User: How does this 72-residue minibinder sit on its target, the bacterial large ribosomal subunit protein uL10?

Target: MKTREQKQREIELLADAFRRSPNIFLISFEGLSVAKDWELRRRLRQAANGGITYRVVKNRLAQKAAQGTPLEALSDQFRGMTAVALSQDDPVTVAKVLTEFAKENRGLQFKGAIVEGRVIDLEQVKALASLPSRAELLAQIAGLIHLQAQRIVNVINGVTRNLVVVLGQVRDQKAAE

Starting binder: SPDENETPEEKEERYRRDLARFLKNAEKAYIKGAKAFHKVVGDDPEAWKGFDKGFYKAFIISFLDMQAAKNQ

A model of the two together, with the target as the first chain:
């Protein structure tokens, strides 16, 4: 039996997990057998070498924990048998596993997702699953960089803001430079 | 804007073409950013782990932005 103090600590742990995880996938596991739930957990664990946390949540505690986070927008989805899949940096792998598992198991239902802090719908989850994983993308680029790496090692050019400048992210191009 | 009269086949071909262009632009962006980053950090493996993680997050965000713009 949980005391009020134990429930409050659980809320705090969930809230910390939700704040630390920009990628959160909500699913219903009500239509899954116990054997299928174990298989889903195994696939998620193996796909990311333990980088994905899968947890069954108590809806009322999860709703309280989601306050003040992007997940609050999905608060009405905490009904029935709810689980969350959390990832700090690999939402594509989570989307791939969940989408492929859903094809094989109609009992798995998507309730919603937060990806990089944004609420996305089911069609966006499916689209995300079509992207290369981080490992796949970097391997493709690394092949090209190897051919160009001889040139890169000998050339240092330009001032370009790291990371966020590049894929149409120009918001750091303020008055300063 | 995308034409609502597109057949499912035309819609799928446009999607495939747009995705290929997005991936090619991501490749260019990585190489450009990596050149600039190398000037600052050299071969520091921890710095490159951070760069690669940040690049991939930007890649995902940009993809979602592209998807949202098409759906208007």
């Amino acid at each position: 039996m949980k005391t009020r103090e134990q429930k409050q600590r659980e809320i705090e742990l969930l809230a910390d997990a939700f704040r630390r995880s920009p990628n959160i996938f909500l699913i219903s596991f009500e239509g899954l057998s116990v054997a299928k739930d174990w298989e889903l957990r195994r696939r998620l664990r193996q796909a990311a070498n333990g980088g994905i946390t899968y947890r069954v949540v108590k809806n009322r505690l999860a709703q309280k924990a989601a306050q003040g986070t992007p997940l609050e927008a999905l608060s009405d989805q905490f009904r029935g048998m709810t689980a969350v899949a959390l990832s700090q940096d690999d939402p594509v792998t989570v989307a791939k596993v969940l989408t492929e598992f859903a094809k094989e198991n109609r009992g798995l239902q998507f309730k919603g997702a937060i990806v990089e802090g944004r609420v996305i719908d089911l069609e966006q989850v499916k689209a995300l699953a079509s992207l290369p994983s981080r490992a796949e993308l970097l391997a493709q680029i690394a092949g090209l960089i190897h051919l160009q790496a001889q040139r890169i090692v000998n050339v240092i050019n330009g001032v370009t803001r790291n990371l966020v400048v590049v894929l149409g992210q120009v918001r750091d191009q303020k008055a300063a430079e | 804007s995308p034409d609502e009269n597109e057949t499912p086949e035309e819609k799928e071909e446009r999607y495939r073409r747009d995705l290929a262009r997005f991936l090619k632009n991501a490749e260019k962006a990585y190489i450009k950013g990596a050149k600039a980053f190398h000037k600052v950090v050299g071969d520091d493996p921890e710095a490159w782990k951070g760069f690669d993680k940040g690049f991939y997050k930007a890649f995902i965000i940009s993809f979602l932005d592209m998807q949202a713009a098409k759906n208007q």

Model: All structures and binding outcomes here are computed predictions rather than measurements. The binder uses two helices. On the first, Y15 hydrogen-bonds to target S130, L23 rests on target P132, and Y30 covers target L138, I141 and I145.

The second supplies most of the interface. Its Y56 nestles among target V92, S133, R134 and L137, while F59, I60, F63 and L64 cover a largely hydrophobic surface. Binder K53 and D65 form salt bridges with target D89 and R118, respectively.

User: Is the K49→E design a weaker or stronger partner for the target?

Model: Stronger, the prediction suggests. On the second helix, K49 has no lasting contact, whereas E49 forms a salt bridge with target R134 as the binder shifts. Reversing the charge plausibly helps by complementing that arginine. This design becomes the current lead.

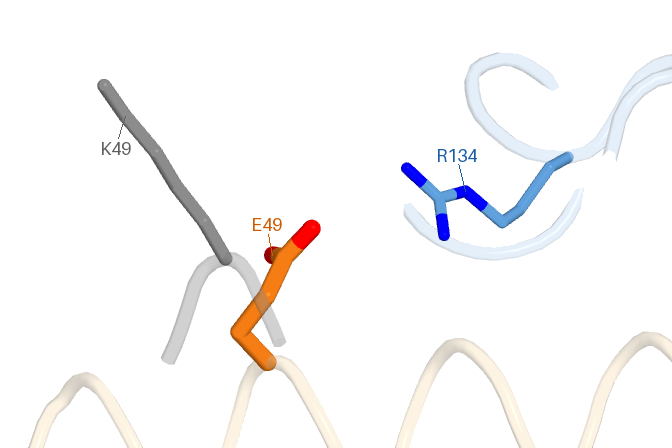
K49→E beside target R134, with the old side chain in gray, the new one in orange and the target residue in blue. Each close-up shows one of several predicted models, with close polar atoms joined by dashes; only those that persist from model to model count as bonds in the text.

User: What would you anticipate from G33→E/F63→L?

Model: A large predicted decline. G33, on the first helix, has no regular partner, while F63 lies against target A127, L128 and L131. The new design cannot be placed reliably, so its contacts are unknown. Leucine may fill the ring's space poorly, or glutamate may not fit where glycine does. Neither replacement is kept.

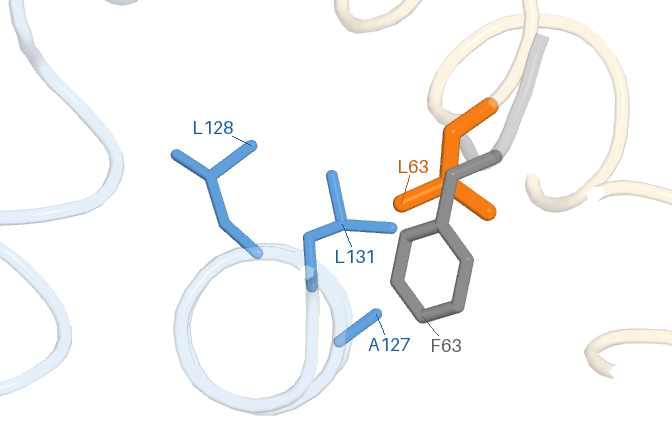
F63→L with target A127, L128 and L131.

User: Is the binder worse than the current lead after Y56→F?

Model: Yes, it is predicted to bind worse. Phenylalanine keeps the ring's packing but lacks the hydroxyl, and the hydrogen bonds to the target backbone at P132 and R134 disappear. The binder moves, and its F63 loses target L128. The hydroxyl seems to anchor this helix, so Y56 stays.

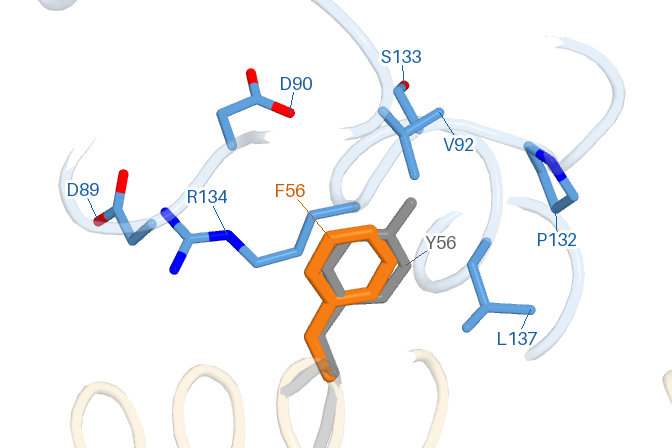
Y56→F with target D89, D90, V92, P132, S133, R134 and L137, the old binder laid onto the new pose.

User: Where does L23→E/E49→R stand relative to the current lead?

Model: Behind it in predicted binding. E23 still touches target P132, but puts a charge against a nonpolar ring. R49 gives up the salt bridge to target R134 and finds no substitute. Either change could account for the decline, and both are dropped.

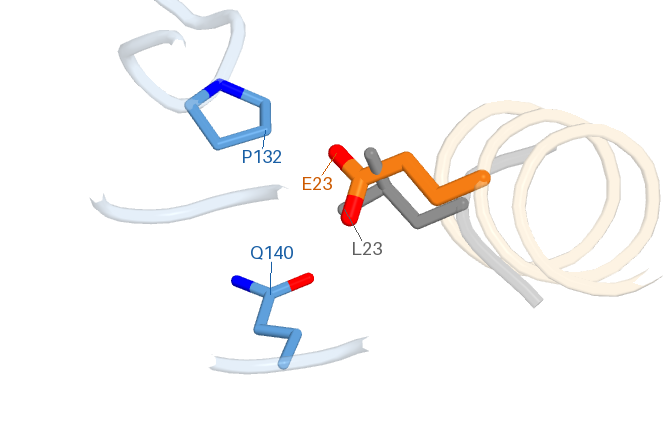
L23→E with target P132 and Q140.

User: Would A36→W/S62→Q/L64→N tighten or loosen the grip?

Model: Loosen it greatly, as modelled. Binder A36 and S62 make no consistent contact, while L64 sits against target V115 and I120. No trustworthy arrangement emerges after the replacements. Polar asparagine on that hydrophobic patch is a reasonable suspect, though the two larger side chains could also interfere. The current lead stands.

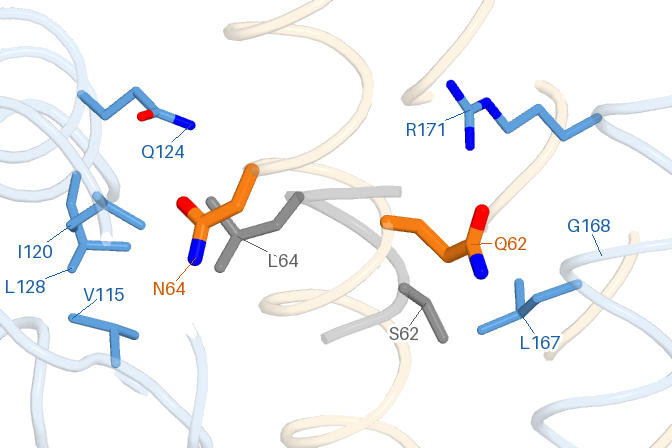
L64→N/S62→Q with target V115, I120, Q124, L128, L167, G168 and R171.

User: Does A58→L make a weaker or stronger partner?

Model: Neither, by the prediction. In the current lead, A58 on the second helix touches target V166. With leucine, the binder shifts, that contact lapses, and its F63 leaves target L128. The contacts do not explain why these losses cost so little. A58 is retained.

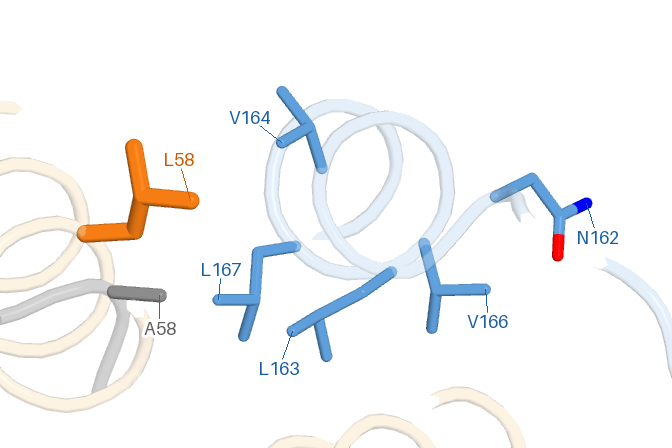
A58→L with target N162, L163, V164, V166 and L167.

User: What outcome would you expect from Y15→D/G54→S?

Model: Essentially no change in computed binding. D15 loses the tyrosine's hydrogen bond to target S130, and position 54 on the second helix has no steady partner before or after. That hydrogen bond appears dispensable, but the current lead stays.

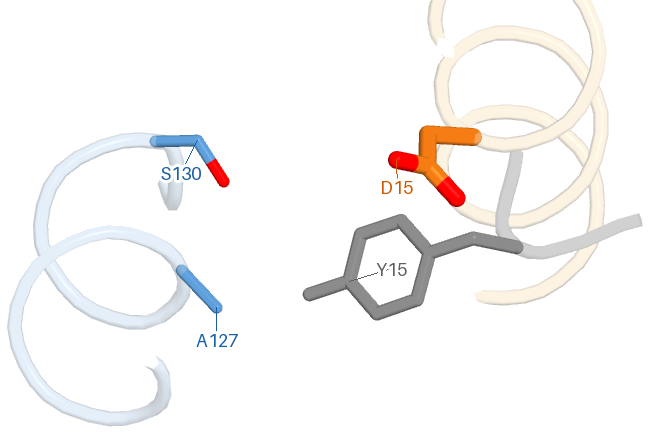
Y15→D with target A127 and S130.

User: Is the binder worse after Y15→D/F59→V?

Model: No, it is predicted to bind better. D15 again lacks the bond to target S130. F59 lies against target L131, P132 and L137, whereas V59 only grazes L137. The binder resettles, bringing its L19 onto target S130, F55 onto target L137 and Q67 onto target A127.

A smaller residue at 59 may let the helices seat better, though that replacement is never tested alone. Both enter the current lead.

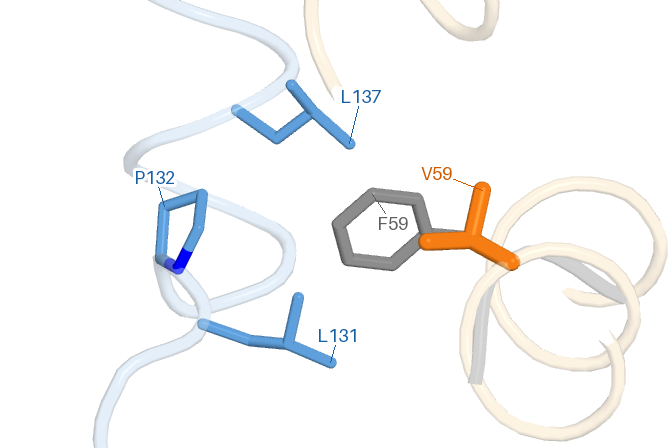
F59→V with target L131, P132 and L137.

User: Where does F63→Y stand against the current lead?

Model: Level with it, as computed. Tyrosine keeps target A127 and L131 but releases L128, which binder I60 picks up. Binder L64 also loses target I120. The site seems to tolerate another aromatic ring without rewarding the hydroxyl, so F63 remains.

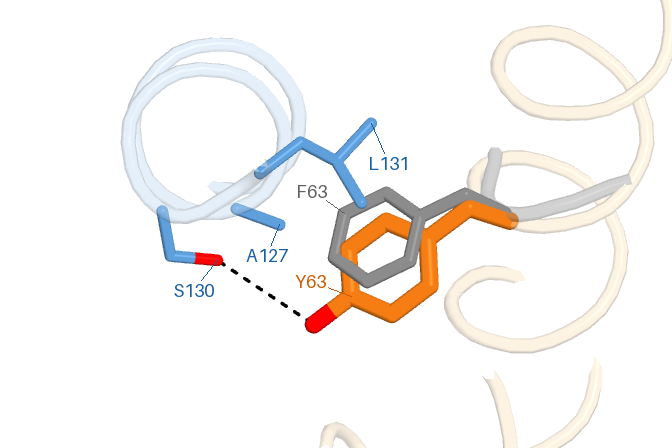
F63→Y with target A127, S130 and L131, the old binder overlaid on the new pose.

User: Would D65→E/Q67→K/A69→K tighten or loosen the grip?

Model: Likely neither, according to the prediction. Near the end of the second helix, E65 preserves the salt bridge to target R118, K67 touches target A127 as glutamine does, and position 69 stays unengaged. Binder I61 gains target R118, but the interactions are otherwise much alike. None of these is carried forward.

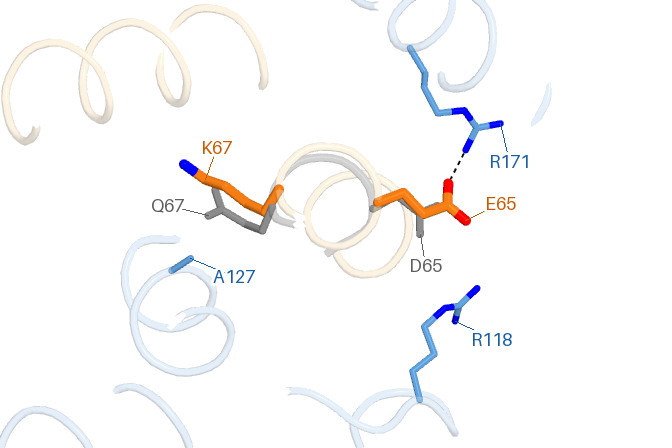
D65→E/Q67→K with target R118, A127 and R171, the old binder laid onto the new pose.

User: Is Q67→M a weaker or stronger partner?

Model: Apparently neither, as modelled. Methionine meets target A127, as glutamine does. A greasier side chain may gain little from so small a partner, and the current lead is unchanged.

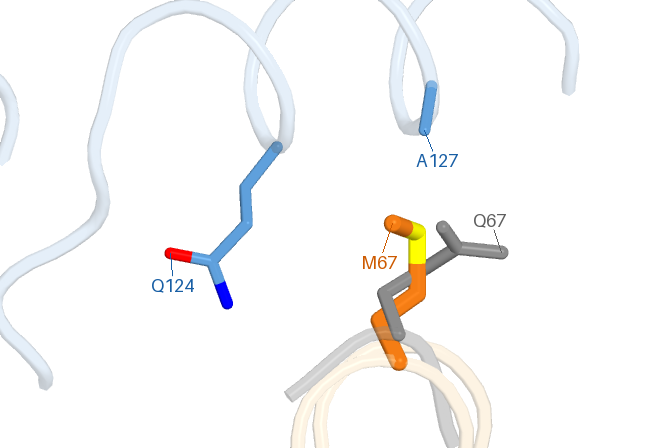
Q67→M with target Q124 and A127, the old binder superimposed on the new pose.

User: What would you anticipate from S1→D/E27→T/I61→T?

Model: Essentially no predicted change. Position 1, in the opening loop, has no stable contact either way. On the first helix, E27 touches target I141 in the current lead, and T27 does likewise. T61 keeps target E116 and trades a backbone hydrogen bond with target R118 for packing, while binder I31 gains target I145. These exchanges may balance out, and none is adopted.

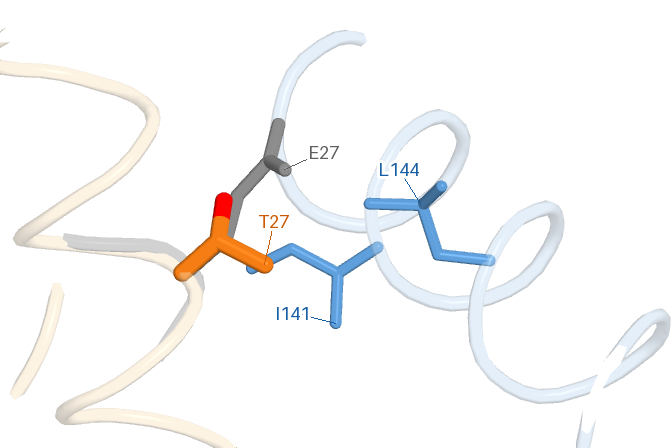
E27→T with target I141 and L144, the old binder laid onto the new pose.

User: Is the binder worse after E4→D?

Model: No, it is expected to bind about the same. This loop position keeps its charge, and neither side chain holds on to the target. A shift brings binder F55 against target L163 without evident benefit, so E4 stays.

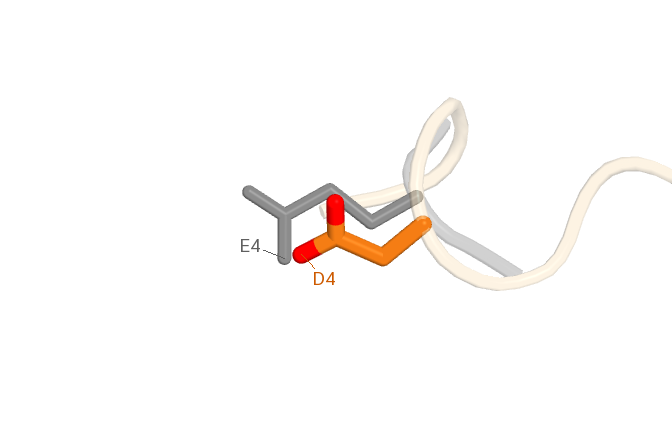
E4→D with the old binder overlaid on the new pose and no target residue near enough to draw.

User: Where does L23→K/D65→E stand?

Model: Behind the current lead in predicted binding. K23 still meets target P132, E65 still pairs with target R118, and binder F22 gains target L131, so the contacts alone do not explain the decline. Because D65→E also appears in a design that comes out level, suspicion falls on placing a charge against the proline. Both replacements are set aside.

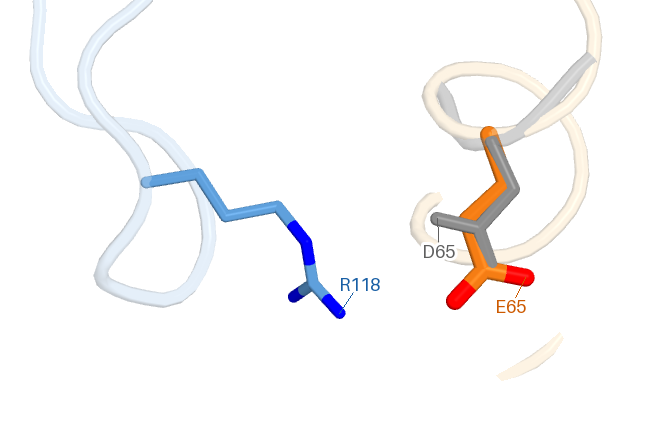
D65→E with target R118, the old binder superimposed on the new pose.

User: Would E27→T/K57→R/Q67→V tighten or loosen the grip?

Model: Tighten it, the prediction indicates. T27 keeps target I141. On the second helix, R57 retains lysine's contact with target E116 and adds a salt bridge to it, while V67 reaches target Q124 as well as A127. As the binder shifts, its L64 gains packing against target Q124 and L128, plus a backbone hydrogen bond with Q124.

The charge pair and a snugger helix end could both contribute, but no single replacement can take the credit. All three are kept.

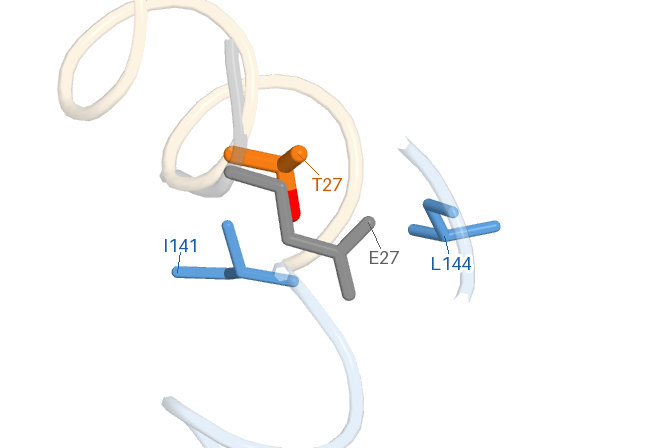
E27→T with target I141 and L144, the old binder overlaid on the new pose.

User: Which design is best overall?

Model: The one carrying Y15→D/E27→T/K49→E/K57→R/F59→V/Q67→V. It is predicted to bind far better than the start, with a confidently modelled interface.

Final binder: SPDENETPEEKEERDRRDLARFLKNATKAYIKGAKAFHKVVGDDPEAWEGFDKGFYRAVIISFLDMVAAKNQ

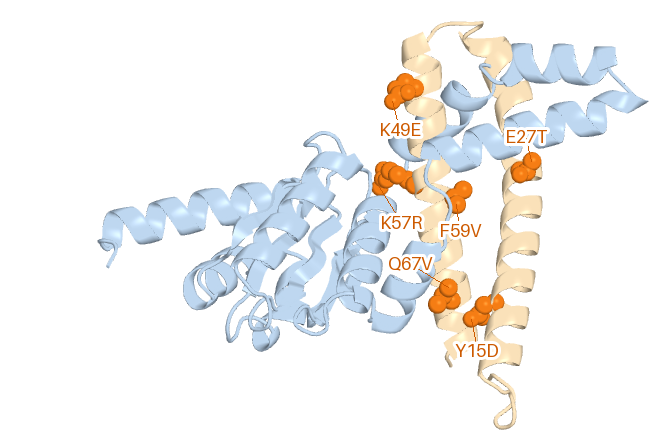
The whole final complex, with the target pale blue, the binder pale orange and side chains that differ from the start as orange spheres.

User: What does this target want from a binder?

Model: The predictions favor a hydrophobic face on the second helix, anchored by tyrosine at 56 bonding to the target backbone at P132 and R134. Alongside it sit isoleucine at 60 on target P91 and V92, an aromatic ring at 63 on target A127 and L131, and leucine at 64 on target V115 and I120. The first helix adds L23 on target P132 and Y30 on target L138 and I141. Compact valines at 59 and 67 feature in improved designs, though only with other replacements.

Around that face, the predictions favor complementary charges: acids at binder 49 and 65 for target R134 and R118, lysine at 53 for target D89, and arginine at 57 for target E116.

They argue against removing the hydroxyl at 56 or putting a positive charge at 49. Less certainly, since the evidence comes from combined replacements, they also discourage either charge at 23, leucine at 63 and a polar side chain at 64.